# Side-chain requirements for a minibinder against a Lactobacillus protein

A site made of a β-strand and its neighbouring helices poses a mixed chemical problem: backbone groups need precisely aligned hydrogen-bond partners, while the nonpolar and charged side chains around them need complementary surfaces. Here the site belonged to a putative topology modulation protein from Lactobacillus, of which the sequence may represent one domain.

Target sequence: MMKRVLVLGCPGSGKSTFSRKLNQKTALPICYLDRLLWNSDKTTVSRDVFNQRLAKELQKPTWIMDGNYSFSLPMRLLRCDTIFC

Starting 64-residue minibinder: MRAKIVERPDGSRVVVVEPDEDDENVVAQITPDGDEAYAIVITLNGREHRIEGVTPDAVVEIPQ

Folding the sequences together gives this model.
């Protein structure tokens, strides 16, 4: 069963639309990578902190990763079971 | 639509799906189908397609 999904390329309406429809069909939660970048005071975090936050999300049993941040792709590739490209 | 299975060095595997322009609501699953083969089950637009005997790196075409 599909559990941990990377959306890297999508025809048509774009990646965010594809991810949202996938969430609706599967109930897999979407992790929006942009949201890992921000603190509550609207400052941005270092790459190290971003990676720590991402690593915590990747340990969860199910996810759809929505976002680019190419430096983080090797981490996301390690645990995914499905790629849409 | 095209799909394939990529096997990692540790033996885990990933299904890679290349949807066509009009493909939406795609769900993909793989299950073992023998020692070194898998079945890919694709739900596409409410229809289920089962392709058996898929080996790693073999590209399969899923019909409309």
């Amino acid at each position: 069963m599909m559990k941990r999904v990377l959306v890297l390329g999508c025809p048509g309406s774009g990646k965010s639309t594809f991810s949202r429809k996938l969430n609706q069909k599967t109930a897999l939660p979407i992790c929006y990578l942009d949201r890992l970048l921000w603190n509550s005071d609207k400052t941005t975090v270092s790459r190290d902190v971003f990676n720590q936050r991402l690593a915590k999300e990747l340990q969860k049993p199910t996810w759809i990763m929505d976002g680019n941040y190419s430096f983080s792709l090797p981490m996301r590739l390690l645990r995914c079971d499905t790629i849409f490209c | 639509m095209r799909a394939k299975i990529v096997e990692r060095p540790d033996g885990s595997r990933v299904v890679v799906v290349e949807p066509d322009e009009d493909d939406e609501n795609v769900v993909a699953q793989i299950t073992p189908d023998g020692d070194e083969a898998y079945a890919i089950v694709i739900t596409l637009n409410g229809r289920e397609h089962r392709i058996e005997g898929v080996t790693p790196d073999a590209v399969v075409e899923i019909p409309q």

Binding was never measured, and every structure and outcome described here came from a structure prediction model.

The binder's second strand initially paired with the target through backbone hydrogen bonds from Val15 and Val17, while its first and third strands and a loop made flanking contacts. Each design was made from the running best and compared with it. Edited residues always belong to the binder.

## 1. Ala28Trp

Ala28, in the third strand, only grazed target Met2. Tryptophan left the prediction essentially unchanged, and the starting sequence remained the running best. The indole lay against target Met1, Met2, Asp81 and Thr82, and the residue hydrogen-bonded to Thr82. There was evidently room here, but filling it brought no clear benefit.

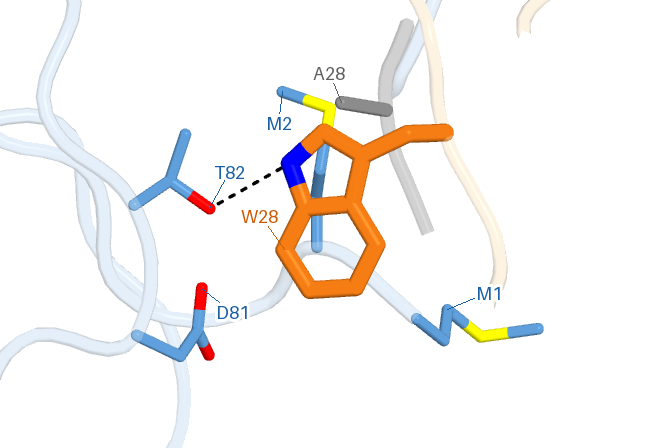
Ala28Trp, with the old side chain in gray, the new one in orange, and target Met1, Met2, Asp81 and Thr82 in blue. Throughout, dashed lines are the polar contacts of just the one model drawn; the text follows the consensus of the predictions, so the two can differ.

## 2. Glu18Met

Glu18, in the second strand, made marginal contact with target Cys85. Methionine gave a predicted gain and was carried forward. It settled against Cys85, suggesting that a flexible nonpolar side chain suited this neighbour better than a carboxylate, which is costly to remove from water.

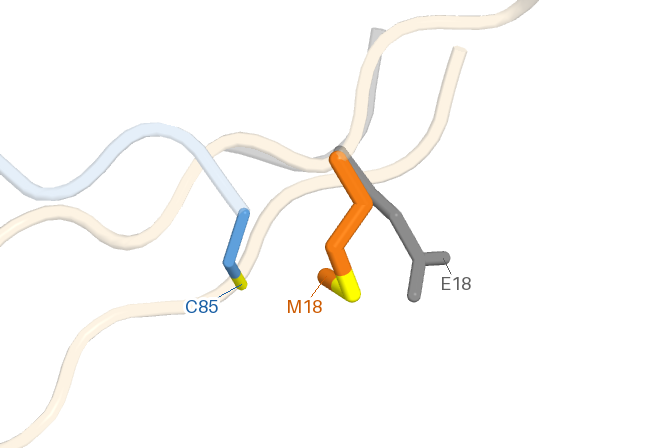
Glu18Met beside target Cys85.

## 3. Val17Tyr/Val26Ile

Both valines rested on target Phe84, and Val17 also formed backbone hydrogen bonds with target Ile83 and Cys85. The pair produced a large predicted loss and was dropped. Tyr17 kept those contacts and reached target Thr82, but the binder shifted, with Ile26 moving to target Leu8 and Gly9 and binder Val14 losing much of its packing. Crowding around Phe84 was a plausible cause, though neither edit was isolated.

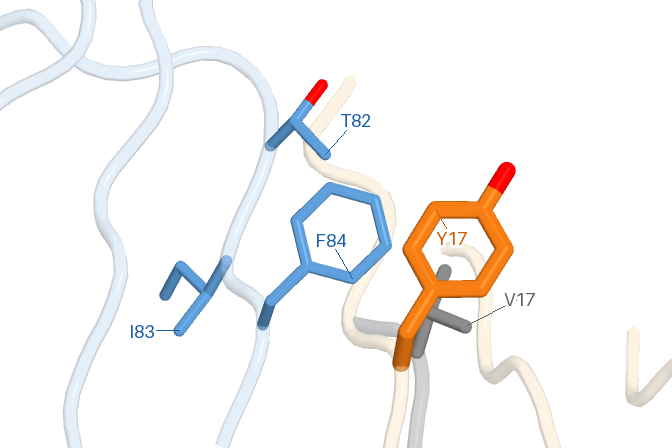
Val17Tyr with target Thr82, Ile83 and Phe84.

## 4. Val14Ile/Val15Leu

In the second strand, Val14 lay along target Cys80 through Ile83, while Val15 touched target Thr82 and paired with the backbone of Asp81 and Ile83. By the model, this design was more likely to bind, and it became the running best. Ile14 contacted target Cys80, Thr82 and Ile83, and Leu15 preserved the pairing. Binder Val27 gained target Thr26 and binder Gln29 hydrogen-bonded to the backbone of target Met1, although binder Val16 left Ile83. The larger aliphatic residues may together have improved the seating of the sheet.

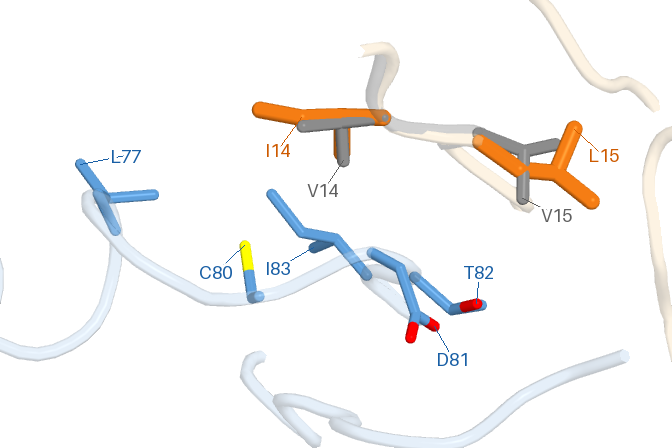
Val14Ile/Val15Leu with target Leu77 and Cys80 through Ile83.

## 5. Val26Leu

Val26, in the third strand, now sat against target Phe18 and Phe84. Leucine caused a large predicted loss and was not kept. It touched both rings, but binder Pro19 lost target Phe18, binder Glu21 lost target Pro11, and binder Gln29 lost its hydrogen bond. The longer side chain probably displaced the surrounding interface.

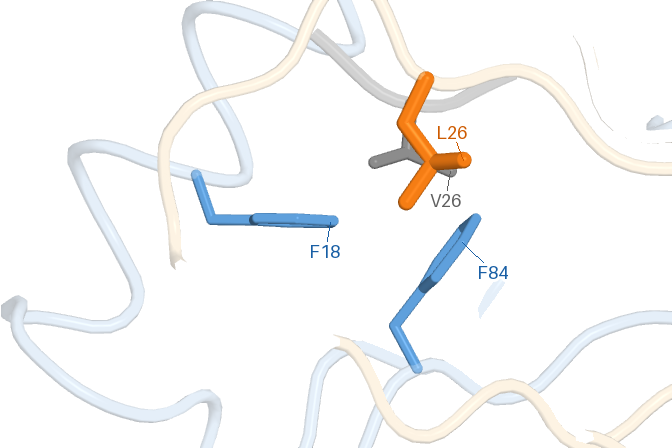
Val26Leu with target Phe18 and Phe84.

## 6. Glu24Asn/Gln29Glu

Loop residue Glu24 formed a salt bridge with target Lys21; Gln29, in the third strand, touched target Met1 and bonded to its backbone. A predicted gain followed, and both edits entered the running best. Asn24 lay against Lys21 and hydrogen-bonded to it, while Glu29 kept only the packing with Met1. Trading away a salt bridge does not obviously explain a gain, and neither edit could be credited alone.

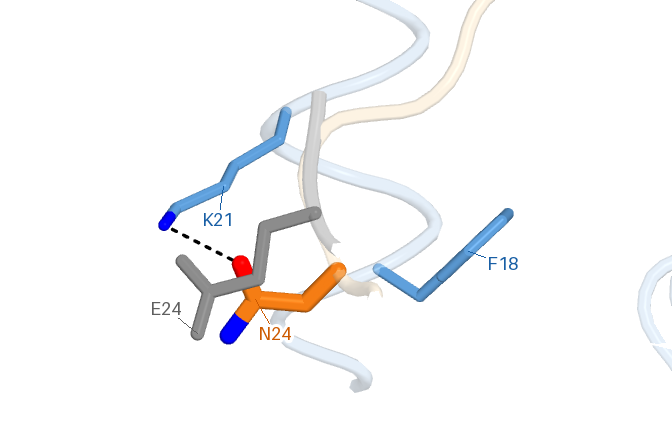
Glu24Asn with target Phe18 and Lys21.

## 7. Val6Ile

Val6, in the first strand, had no persistent contact with the target. Isoleucine made no appreciable difference to the prediction and was not retained. It too stayed clear of the target, which probably explained the tolerance, although binder Ile14 lost contact with target Thr82.

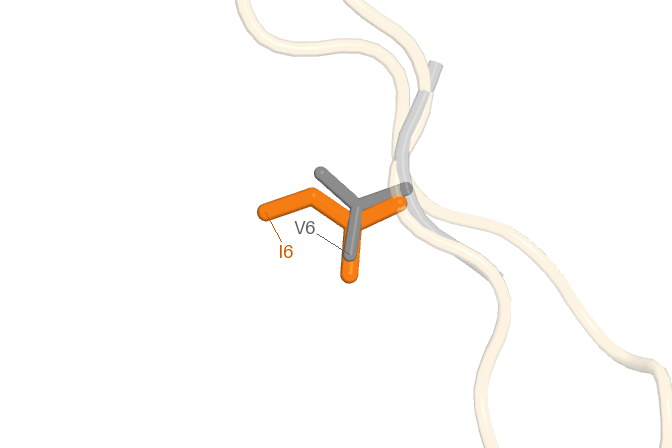
Val6Ile, with no target residue near enough to be drawn.

## 8. Ile14Trp/Glu29Met

Ile14 contacted target Cys80, Thr82 and Ile83, and Glu29 touched target Met1. The model made this design far less likely to bind, and it was discarded. The binder could not be placed reliably, leaving no contacts to interpret. An indole may have been too bulky beside the paired strands, but a contribution from Met29 could not be excluded.

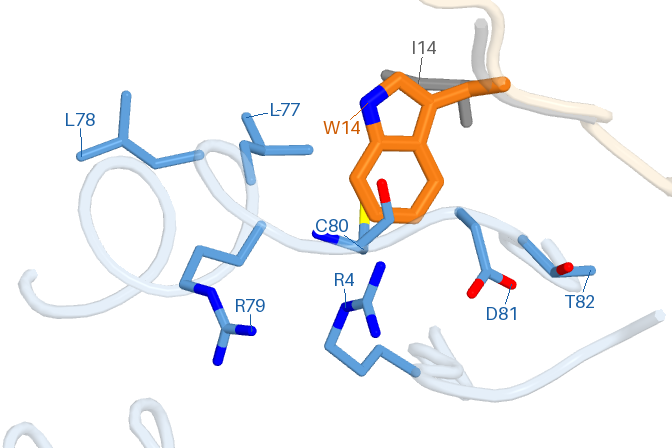
Ile14Trp laid onto the earlier design's pose, near target Arg4 and Leu77 through Thr82.

## 9. Val26Leu

This edit recurred with Asn24 and Glu29 in place and Val26 still against target Phe18 and Phe84. The predicted loss was again large, so valine stayed. Leucine retained both rings and new contacts appeared nearby, but binder Pro19 left Phe18 and binder Asn24 left target Lys21. The repeated loss at Pro19 suggested that extra length at position 26 disturbed the adjoining loop.

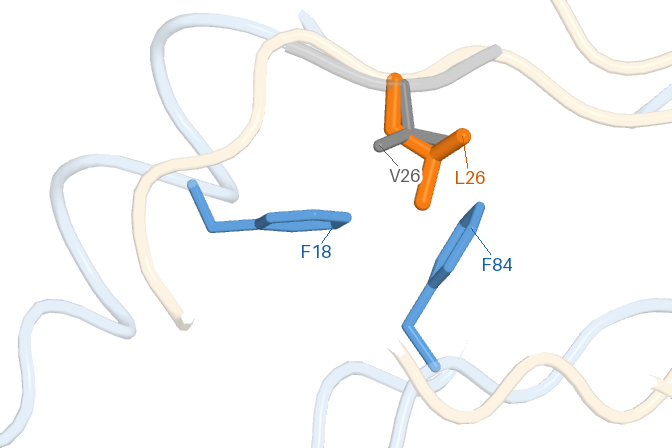
Val26Leu beside target Phe18 and Phe84.

## 10. Arg8Tyr

From the first strand, Arg8 hydrogen-bonded to the backbone of target Leu77, Leu78 and Cys80, at the end of a helix. Tyrosine brought a large predicted loss and was rejected. No dependable binding arrangement emerged. A guanidinium group can donate to several carbonyls exposed at a helix end, a role that a phenol presumably could not fill.

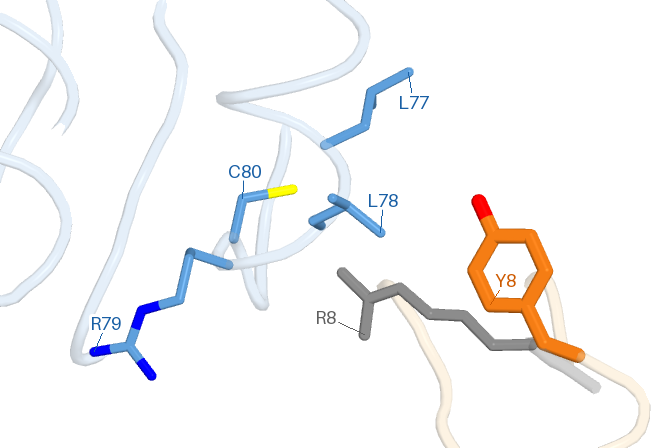
Arg8Tyr with target Leu77, Leu78, Arg79 and Cys80.

## 11. Leu15Tyr/Asp23Gly

Leu15 paired with the backbone of target Asp81 and Ile83, while loop residue Asp23 brushed target Phe18. Binding became much less likely by the model, and neither edit was kept. Tyr15 maintained the pairing and touched target Thr82, whereas Gly23 made no lasting contact. The binder moved, its Ile14 losing target Cys80 and Thr82 and its Pro19 losing Phe18. Aromatic bulk, a looser loop or both might have been responsible.

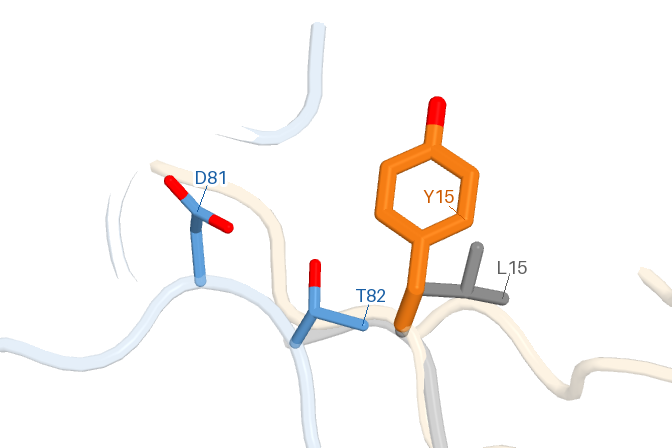
Leu15Tyr with target Asp81 and Thr82.

## 12. Asn24Asp

Asn24 rested against target Lys21 and hydrogen-bonded to it. With aspartate the prediction held about level, and the running best stood. Asp24 only skimmed target Phe18 and Lys21, but binder Pro19, Asp22 and Asp23 gained contacts with target Phe84, Gly14 and Lys21, respectively. The loop apparently compensated.

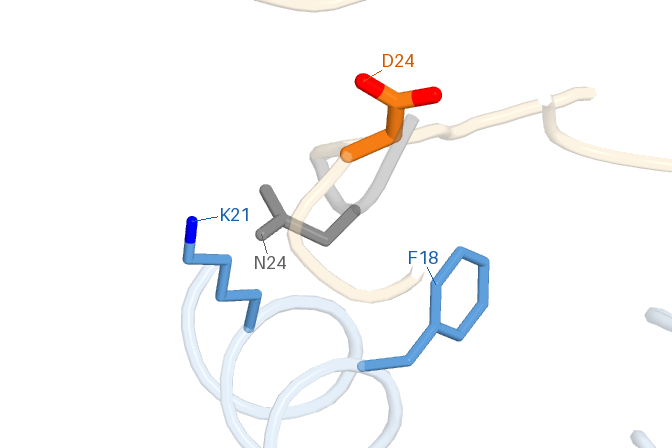
Asn24Asp with target Phe18 and Lys21.

## 13. Arg8Phe/Arg13Met

Arg8 bonded to the backbone at the target's helix end, whereas Arg13, in the second strand, scarcely reached target Asp81. The result was a large predicted loss, and both arginines stayed. The binder's position was left uncertain. Phenylalanine's inability to donate side-chain hydrogen bonds offered a likely explanation, although Arg13Met was never tested alone.

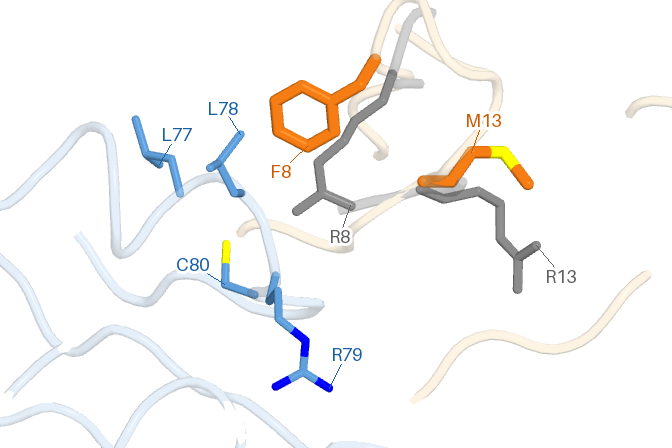
Arg8Phe/Arg13Met laid onto the earlier design's pose, near target Leu77 through Cys80.

## 14. Arg8Met/Asn24Asp

Arg8 engaged the backbone of target Leu77, Leu78 and Cys80, and Asn24 engaged target Lys21. This design was far less likely to bind, by the model, and was set aside. Met8 found no stable partner, while Asp24 formed a salt bridge with Lys21. Because Asn24Asp alone had been neutral, removal of the arginine's hydrogen bonds was the probable cause.

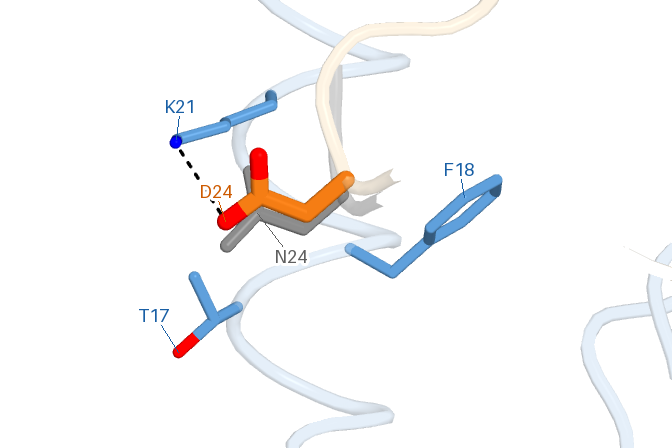
Asn24Asp with target Thr17, Phe18 and Lys21.

## 15. Ala28Ser

Ala28 lay just within reach of target Met2. Serine gave a predicted loss and was not adopted. It lightly touched target Met1, Met2 and Thr82; binder Asn25 gained target Lys25, but binder Val26 lost target Phe18. Since tryptophan had been tolerated in the starting design, the polar hydroxyl was a likelier cause than size.

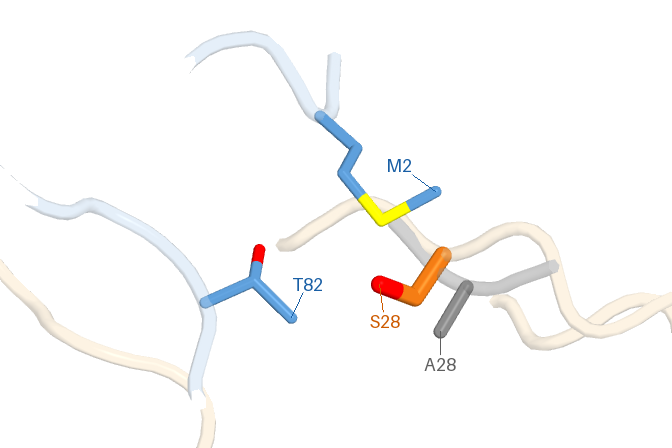
Ala28Ser with target Met2 and Thr82.

## 16. Ile14Val/Asn45Phe

Ile14 lay against target Cys80, Thr82 and Ile83, while loop residue Asn45 had no regular target partner. A large predicted loss left the running best unchanged. Val14 no longer reached Cys80, binder Arg8 lost its bond to target Leu78, and Phe45 formed no consistent contact. Shortening position 14 may have loosened the fit near the helix end, but Phe45 could also have affected the binder's own fold.

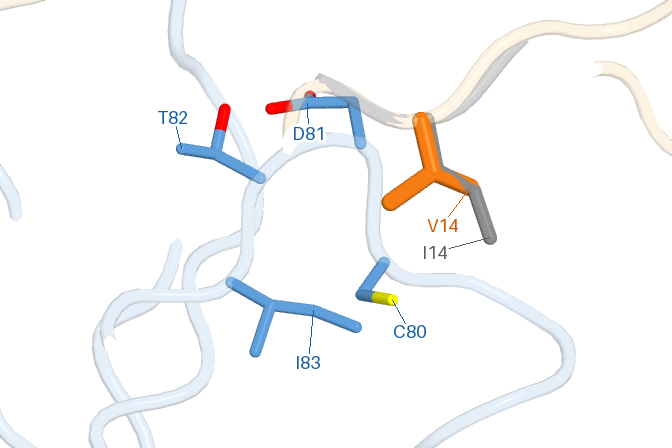
Ile14Val with target Cys80, Asp81, Thr82 and Ile83.

## The best design and the demands of the site

The best design overall was design 6, which combined Val14Ile/Val15Leu/Glu18Met/Glu24Asn/Gln29Glu. It represented a large predicted gain over the start, and its interface was modelled with confidence.

Final sequence: MRAKIVERPDGSRILVVMPDEDDNNVVAEITPDGDEAYAIVITLNGREHRIEGVTPDAVVEIPQ

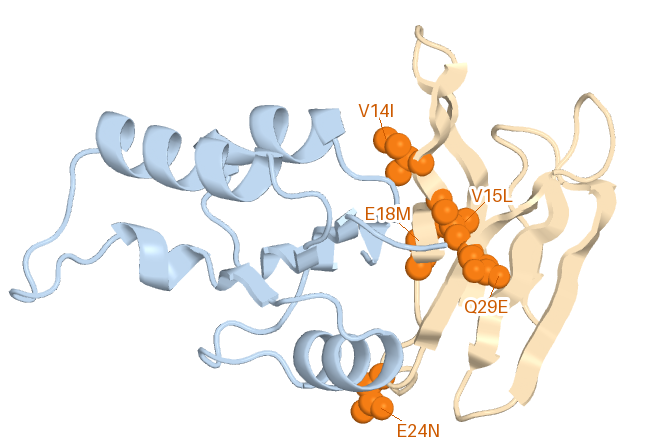
The final complex, with the target in pale blue, the binder in pale orange and side chains that differ from the start as orange spheres.

The predictions favored a binder whose positions 15 and 17 paired with the backbone of target Asp81, Ile83 and Cys85, with arginine at position 8 bonding to the backbone of target Leu77, Leu78 and Cys80. Around this core they favored moderately sized nonpolar binder residues: Ile14 together with Leu15, Val17 against target Phe84, Met18 near Cys85, Pro19 against target Phe18, and a compact Val26 against both rings. At the margins, binder Asn24 met target Lys21, with aspartate about equivalent; binder Val27 met target Met2, Lys25 and Thr26; and binder Glu29 met target Met1.

The predictions disfavored replacing binder Arg8, enlarging Val26 or placing serine at position 28. Aromatic residues at positions 14, 15 and 17 also accompanied large predicted losses, although each came with a second edit. Overall, the model favored side chains that preserved the fit of the whole interface over those that merely added local contacts.